# Side-chain changes in an antibody Fv directed at a Strigamia maritima MBD domain-containing protein

A surface rich in glutamate and asparagine poses a chemical problem: its side chains are well hydrated, and a binder must compensate for the water it displaces. The site considered here, a short helix and neighbouring loops on the MBD domain-containing protein of Strigamia maritima, was such a surface. All structures and effects on binding were computational predictions, and none was measured.

Target sequence: MRKKPTQPVSIPPFKPRSKVERAPVPGKSGWIREQVQHQSGATAGQWVVYFYPPGQQVKLRSRPEVRSYCENELNEPYVAADYD

Starting Fv: VH: EVQLQESGPSLVKPSQTLSLTCSVTGDSVSSHSWSWIRKFPGNKLEYMGYIMGGDYTTYHPSLKSRISITRDTSKNQYYLQLNSVTTEDTATYYCASRGGHVWGAGTTVTVSS VL: DIVLTQSPATLSVTPGDSVSLSCRASQSVSFFLHWYQQKSHESPRLLIKYADRLLSGIPSRFSGSGSGTDFTLSINSVETEDFGMYFCQQTLSSPKTFGGGTKLEIK

The predicted pose of the binder on its target:
Amino acid sequence: MRKKPTQPVSIPPFKPRSKVERAPVPGKSGWIREQVQHQSGATAGQWVVYFYPPGQQVKLRSRPEVRSYCENELNEPYVAADYD
Amino acid sequence: EVQLQESGPSLVKPSQTLSLTCSVTGDSVSSHSWSWIRKFPGNKLEYMGYIMGGDYTTYHPSLKSRISITRDTSKNQYYLQLNSVTTEDTATYYCASRGGHVWGAGTTVTVSS
Amino acid sequence: DIVLTQSPATLSVTPGDSVSLSCRASQSVSFFLHWYQQKSHESPRLLIKYADRLLSGIPSRFSGSGSGTDFTLSINSVETEDFGMYFCQQTLSSPKTFGGGTKLEIK
Repeated sequence: MRKKPTQPVSIPPFKPRSKVERAPVPGKSGWIREQVQHQSGATAGQWVVYFYPPGQQVKLRSRPEVRSYCENELNEPYVAADYD
Repeated sequence: EVQLQESGPSLVKPSQTLSLTCSVTGDSVSSHSWSWIRKFPGNKLEYMGYIMGGDYTTYHPSLKSRISITRDTSKNQYYLQLNSVTTEDTATYYCASRGGHVWGAGTTVTVSS
Repeated sequence: DIVLTQSPATLSVTPGDSVSLSCRASQSVSFFLHWYQQKSHESPRLLIKYADRLLSGIPSRFSGSGSGTDFTLSINSVETEDFGMYFCQQTLSSPKTFGGGTKLEIK
């Protein structure tokens, strides 16, 4: 799991709205694909794709990370097209 | 509950093939990915490679011309074969689950004339 | 190959001291950095996965932090059973590589 953001506080938690779309990864039981539009920082307005593997609270932020997770934690080879 | 145990020769001559066996108990060798790791004199660790479902393997690039990792479901074992050894292959060899959660006790192999 | 540089090479302490062990990667490994302990005559033991996830059964005095290229293993109030070698490992890029280790020894 990526570290949880911290630091806040009582009244706020107002967060900027993000455009978020989540769907299961076809043919990959338990995997979730998430598209997020960044709302602040140097990448504001860009869409990024994250993957969440089955049964773990881990955000995978790139294809090398997905490959490494499949190879390290799952008993399966990585096939890039499965995650398109 | 999962246990791993290495077996094989403790002495191998240069140019020969080193063959090691890892016996797996408490789980099926076909259900997970399994690795070989070695520790050289001086405490340097090297991840040699692993075998996963469908018998796919990944090997350290410096070893890929002479390493083979295979498994035998009927014996619940997996194997390391390292061809054309030199004295630089002297090390303690460990079998381990790929995630590193379970390790064998290690077996020391000396390559010497 | 990604090189992991561990420092210091040796750390001499008295039980009860708190310590930090460093692992620096030659290029980013994101959070794909893991910590192992190896005591004399034992196999490596996984302590922490993915930079900061403590494995079940590992004492809470162990913790990890960092991402990218700079990582730290911390031990709050070292106990006598903690002495031994500590290795970091990266698994983002092939080949998977280990650091050279830090020896934690009694002063």

Numbering is sequential along each chain. Binder residues are marked heavy or light, and unmarked residues belong to the target. Each trial was compared with the working design, the best obtained up to that point.

Trial 1. Under light D52A, predicted affinity held steady. The aspartate had only grazed M1, and alanine made no stable contact. Light Y50 lost its packing against Y69 and light T91 its backbone hydrogen bond to N72, without evident cost. The change was not kept.

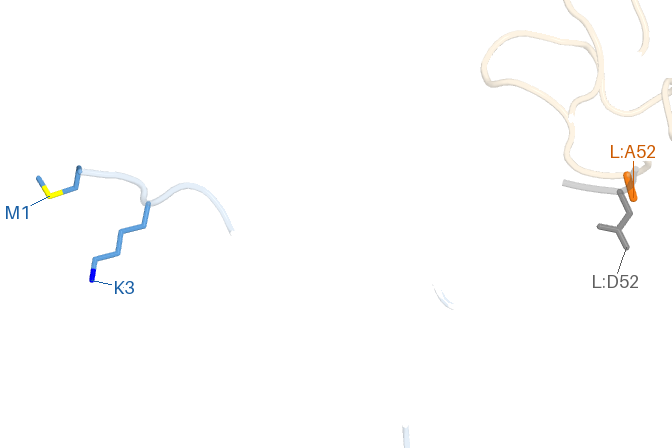
Light D52A near target M1 and K3, with the old side chain gray, the new one orange and target residues blue. The close-ups each come from a single predicted structure, whose polar contacts are dashed; a bond that most other predictions lack is treated as absent in the text.

Trial 2. The binder was altered by light Y50D, and its predicted grip loosened. The tyrosine had rested against Y69 and E73 and hydrogen-bonded to E73, whereas the variant could not be placed reliably. Removing the ring and setting a carboxylate near a glutamate were both plausible penalties. Tyrosine was retained.

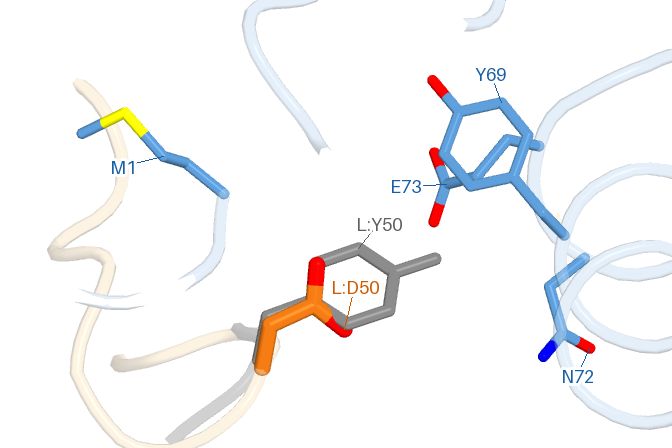
Light Y50D laid onto the earlier design's pose, with target Y69, N72 and E73.

Trial 3. After heavy S31Q + light F31M, the binder showed a loss in computed affinity. The heavy S31 backbone had hydrogen-bonded to N75, and light F31 had lain against V58. The variant's pose was uncertain, and neither change could be singled out. Both were dropped.

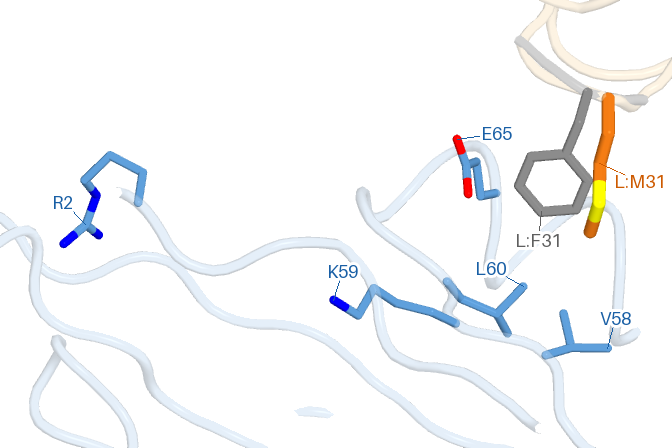
Light F31M with target V58, K59, L60 and E65.

Trial 4. The heavy S30T + light R53I variant was predicted to bind about as well as the working design. Threonine lost the backbone hydrogen bond to N75. Isoleucine gave up arginine's packing against M1 and its bond to the Q57 backbone, merely brushing Q56 and V58. New contact between heavy M52 and E71 may have compensated. Neither change was kept.

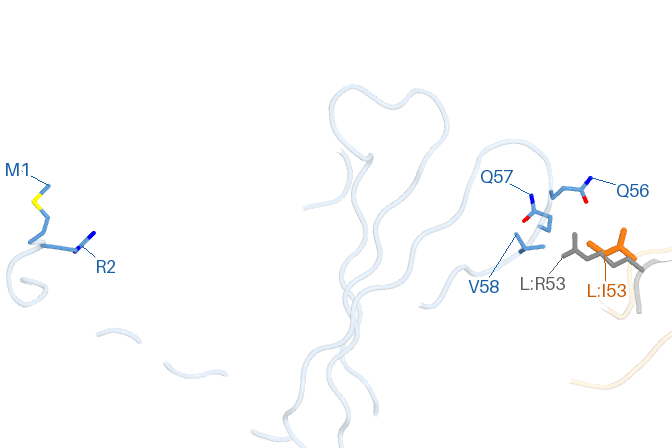
Light R53I with target M1, Q56, Q57 and V58.

Trial 5. Under heavy Y50R, modelled affinity stayed level. Tyrosine had hydrogen-bonded to E71; arginine lay along that glutamate, formed a salt bridge with it and hydrogen-bonded to N72. Backbone bonds from heavy S30 and heavy G53 to N75 disappeared, perhaps offsetting the charge pairing. The working design stood.

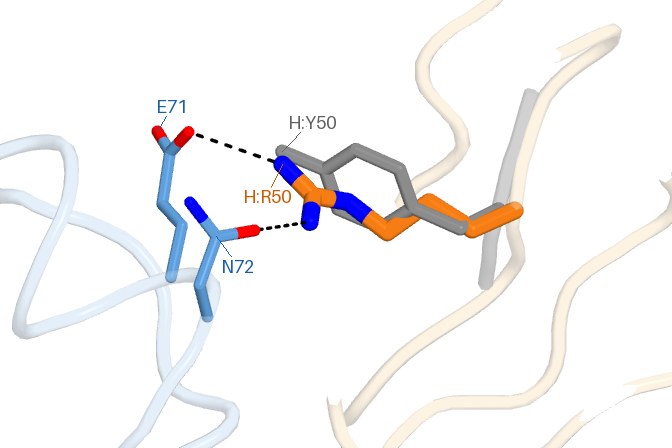
Heavy Y50R with target E71 and N72.

Trial 6. The binder was altered by heavy G53R, leaving its predicted grip much as it was. Arginine preserved glycine's backbone hydrogen bond to N75 and added packing there, but backbone bonds from heavy S30 to N75 and light T91 to N72 were lost. The change was set aside.

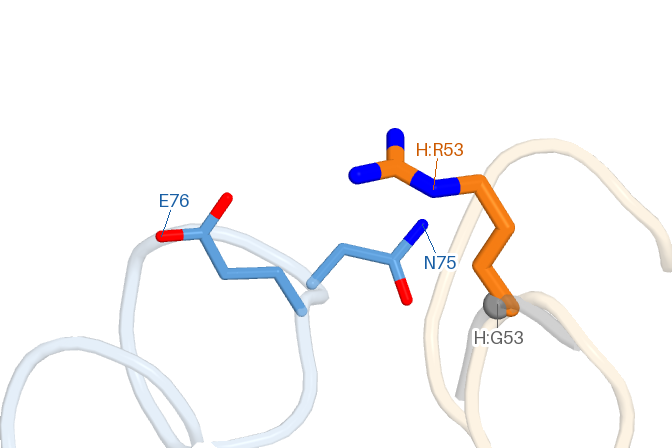
Heavy G53R with target N75 and E76.

Trial 7. After heavy Y56M, computed affinity was on a par with the working design. The ring had rested on P77, which methionine scarcely reached, suggesting that this contact contributed little. Tyrosine stayed.

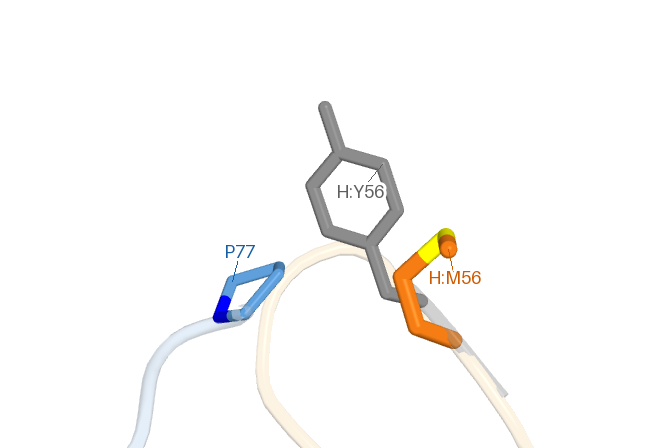
Heavy Y56M with target P77.

Trial 8. The heavy G99T variant was predicted to bind better. Glycine and threonine alike made only marginal contact with N72, so direct contacts did not explain the gain. Light F32 newly met Y69, and threonine may have helped by restricting the flexibility of CDR-H3. The change entered the working design.

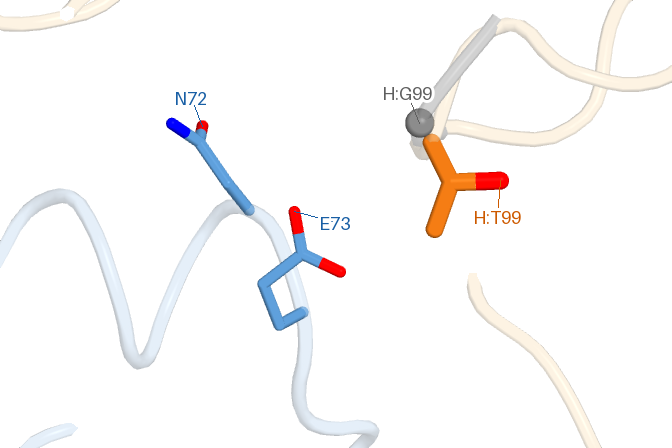
Heavy G99T with target N72 and E73.

Trial 9. Under heavy R98H, predicted affinity held steady. Arginine had hydrogen-bonded to the E71 and L74 backbones and lain against E71 and N72. Histidine kept the E71 bond and N72 packing and added a bond to N72, apparently an even exchange. Heavy M52 gained contact with E71 while light F32 lost Y69. The change was not adopted.

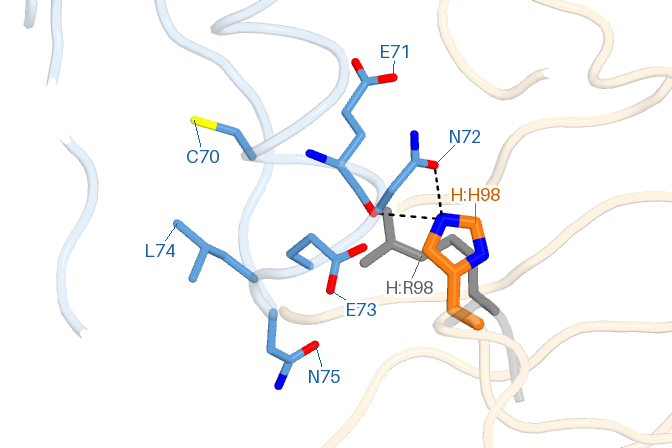
Heavy R98H with target E71, N72 and L74.

Trial 10. The binder was altered by light D52S + light R53I, and its modelled grip tightened. In CDR-L2, serine formed a backbone hydrogen bond to K4, where aspartate had lacked a stable partner. Isoleucine traded arginine's bond to the Q57 backbone for glancing contact with Q56 and V58. Among other adjustments, light Y50 met V58 and heavy M52 met N75, although the light K49 salt bridge to E73 was lost. Neither change had been tested alone, so the credit belonged to the pair, and both were carried forward.

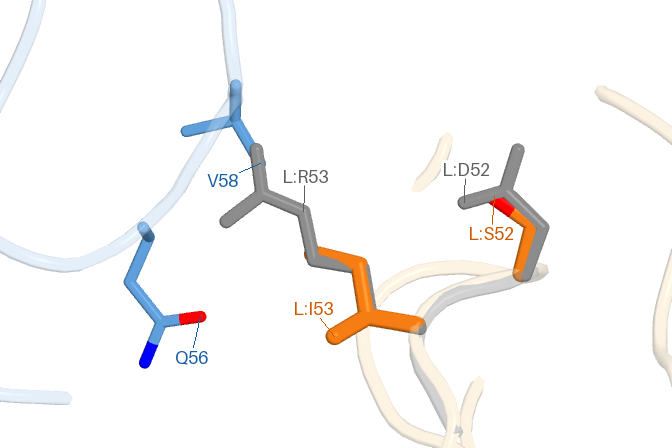
Light D52S + light R53I with target Q56 and V58, the old binder laid onto the new pose.

Trial 11. After heavy H32N, the binder showed a loss in predicted affinity. Both side chains only skimmed N75. Light Y50 lost contact with V58, yet light L92 gained packing against E65 and light K96 a hydrogen bond to N72, so the contacts gave no clear explanation. Histidine was retained.

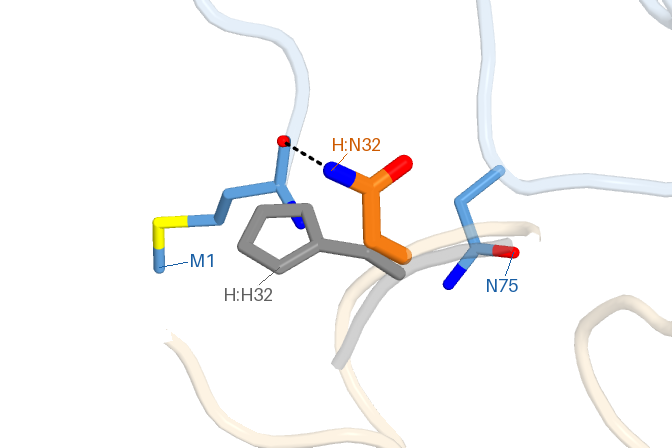
Heavy H32N with target M1 and N75.

Trial 12. The light F32S variant was predicted to bind far worse. This CDR-L1 phenylalanine had covered E65, S68 and Y69 along the helix, and no dependable pose emerged without it. Serine was presumably too small and polar to replace that broad surface. The change was discarded.

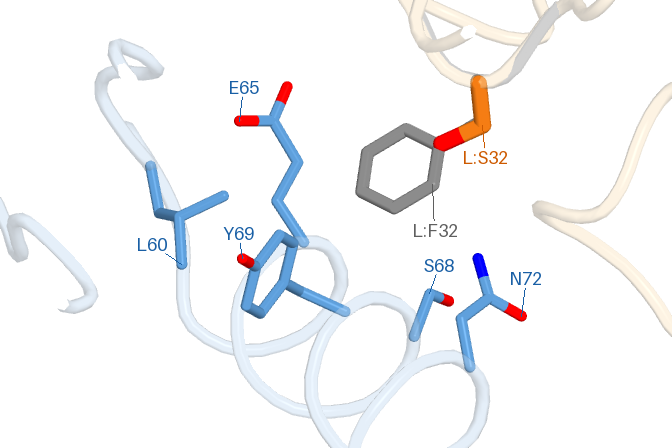
Light F32S laid onto the earlier design's pose, with target L60, E65, S68 and Y69.

Trial 13. Under heavy R98S, computed affinity rose. Serine kept the packing against N72 but gave up arginine's hydrogen bonds to the E71, N72 and L74 backbones. The pose shifted: heavy S33 bonded to the E71 backbone, and heavy Y50 gained packing and a hydrogen bond with E71. A heavy S33 bond to N75 was lost, as was packing of heavy M52 against N75 and light F32 against Y69. A small residue may have permitted a fit that arginine and histidine obstructed. The change was carried forward.

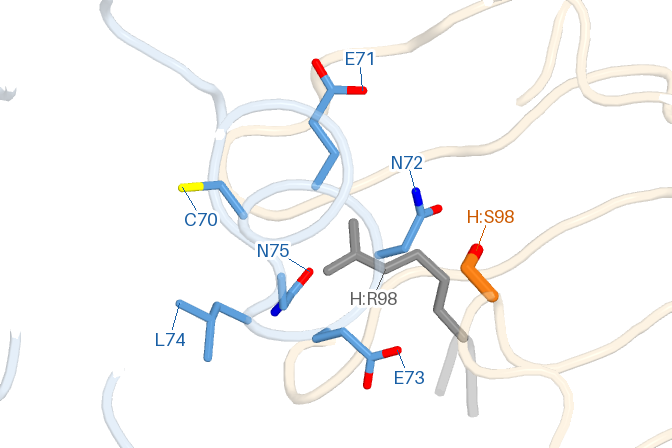
Heavy R98S with target E71, N72, L74 and N75.

Trial 14. The binder was altered by heavy Y50Q + light F32N, and its predicted grip weakened. Glutamine bonded to N72 but lost tyrosine's bond to E71 and its packing against E71 and N72. Asparagine bonded to S68 in place of phenylalanine's contact with L60, E65 and S68. Amides seemed poor substitutes for the rings, although their separate effects were unresolved. Both were dropped.

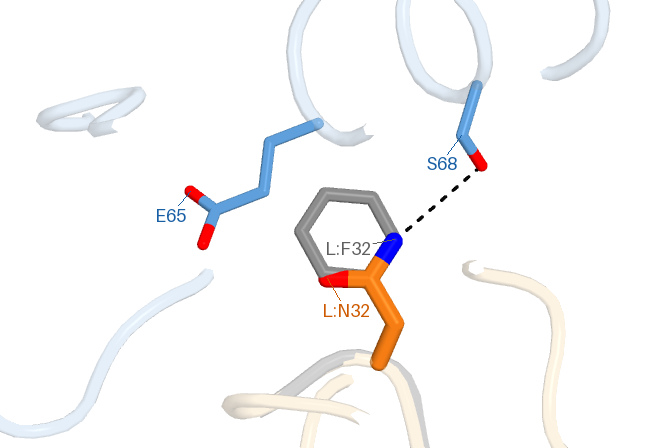
Light F32N with target E65 and S68, the old binder laid onto the new pose.

Trial 15. After heavy S33T + heavy Y50H, modelled affinity roughly matched the working design. Threonine kept serine's bonds to E71 and N75 and added another to N75, while histidine kept the E71 bond without tyrosine's packing. New bonds from heavy T58 to E71 and heavy S98 to N72 may have balanced lost light-chain contacts with L60, Y69 and E73. Neither change was kept.

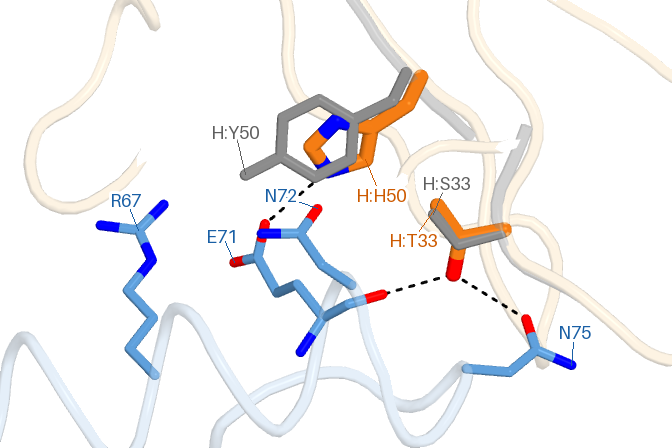
Heavy S33T + heavy Y50H with target E71, N72 and N75.

Trial 16. The light K96L variant was predicted to bind about the same. Lysine had hydrogen-bonded to N72, which leucine hardly contacted. That bond may have done little more than repay the cost of dehydrating lysine. The working design stood.

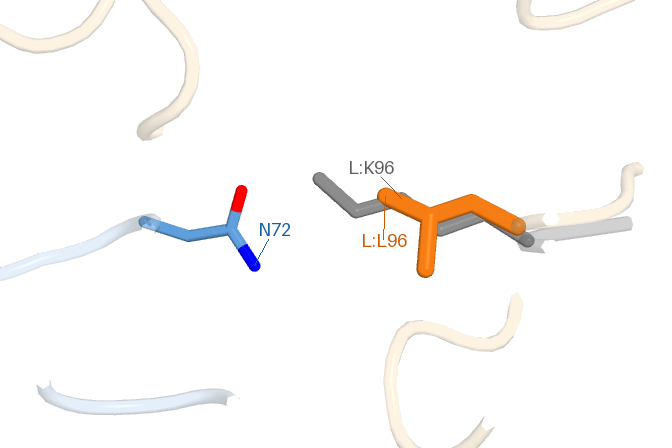
Light K96L with target N72.

Trial 17. Under heavy S33T + light S93G, predicted affinity stayed level. Threonine again added a bond to N75, and glycine removed a faint contact with R67. Heavy S98 bonded to N72, light K49 exchanged its E73 salt bridge for a hydrogen bond to Q56, and light Y50 lost Y69. Gains and losses apparently cancelled, and neither change was adopted.

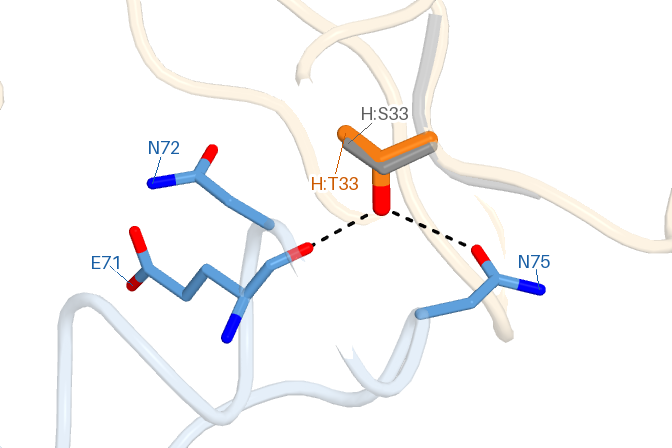
Heavy S33T with target E71, N72 and N75.

The best design overall came from trial 13 and carried heavy R98S + heavy G99T + light D52S + light R53I. It had a confidently modelled interface and was predicted to bind far better than the starting Fv.

Final Fv: VH: EVQLQESGPSLVKPSQTLSLTCSVTGDSVSSHSWSWIRKFPGNKLEYMGYIMGGDYTTYHPSLKSRISITRDTSKNQYYLQLNSVTTEDTATYYCASSTGHVWGAGTTVTVSS VL: DIVLTQSPATLSVTPGDSVSLSCRASQSVSFFLHWYQQKSHESPRLLIKYASILLSGIPSRFSGSGSGTDFTLSINSVETEDFGMYFCQQTLSSPKTFGGGTKLEIK

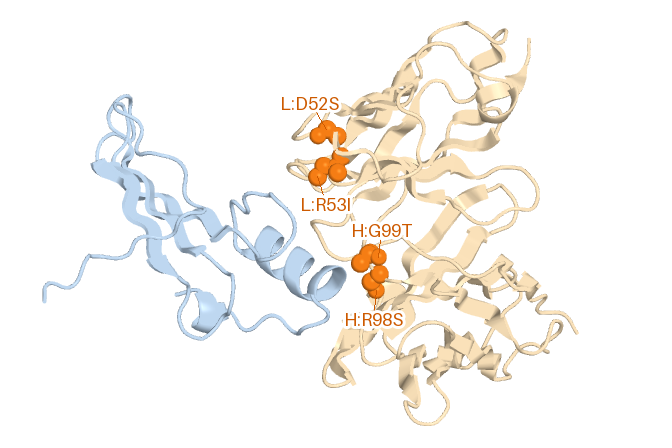
The whole final complex, with the target pale blue, the binder pale orange and side chains differing from the start as orange spheres.

The predictions favored aromatic cover for the helix, most clearly at light F32, against L60, E65 and S68, and at light Y50, against Q56, Y69 and E73. Heavy position 50 accepted tyrosine, arginine or, alongside heavy S33T, histidine, each offering E71 a polar partner. The backbones of heavy positions 30, 31, 33 and 53 held N75. Serine was favored at heavy 98, threonine over glycine at heavy 99, and the serine and isoleucine pair at light 52 and 53. Heavy 56 and light 96 each tolerated the replacement tried.

The predictions disfavored a small polar residue at light 32, aspartate at light 50, asparagine at heavy 32 and the heavy S31Q + light F31M pair. An added hydrogen bond or salt bridge did not reliably raise computed affinity. On this polar site, the favored designs kept their central rings and adjusted the loop residues around them.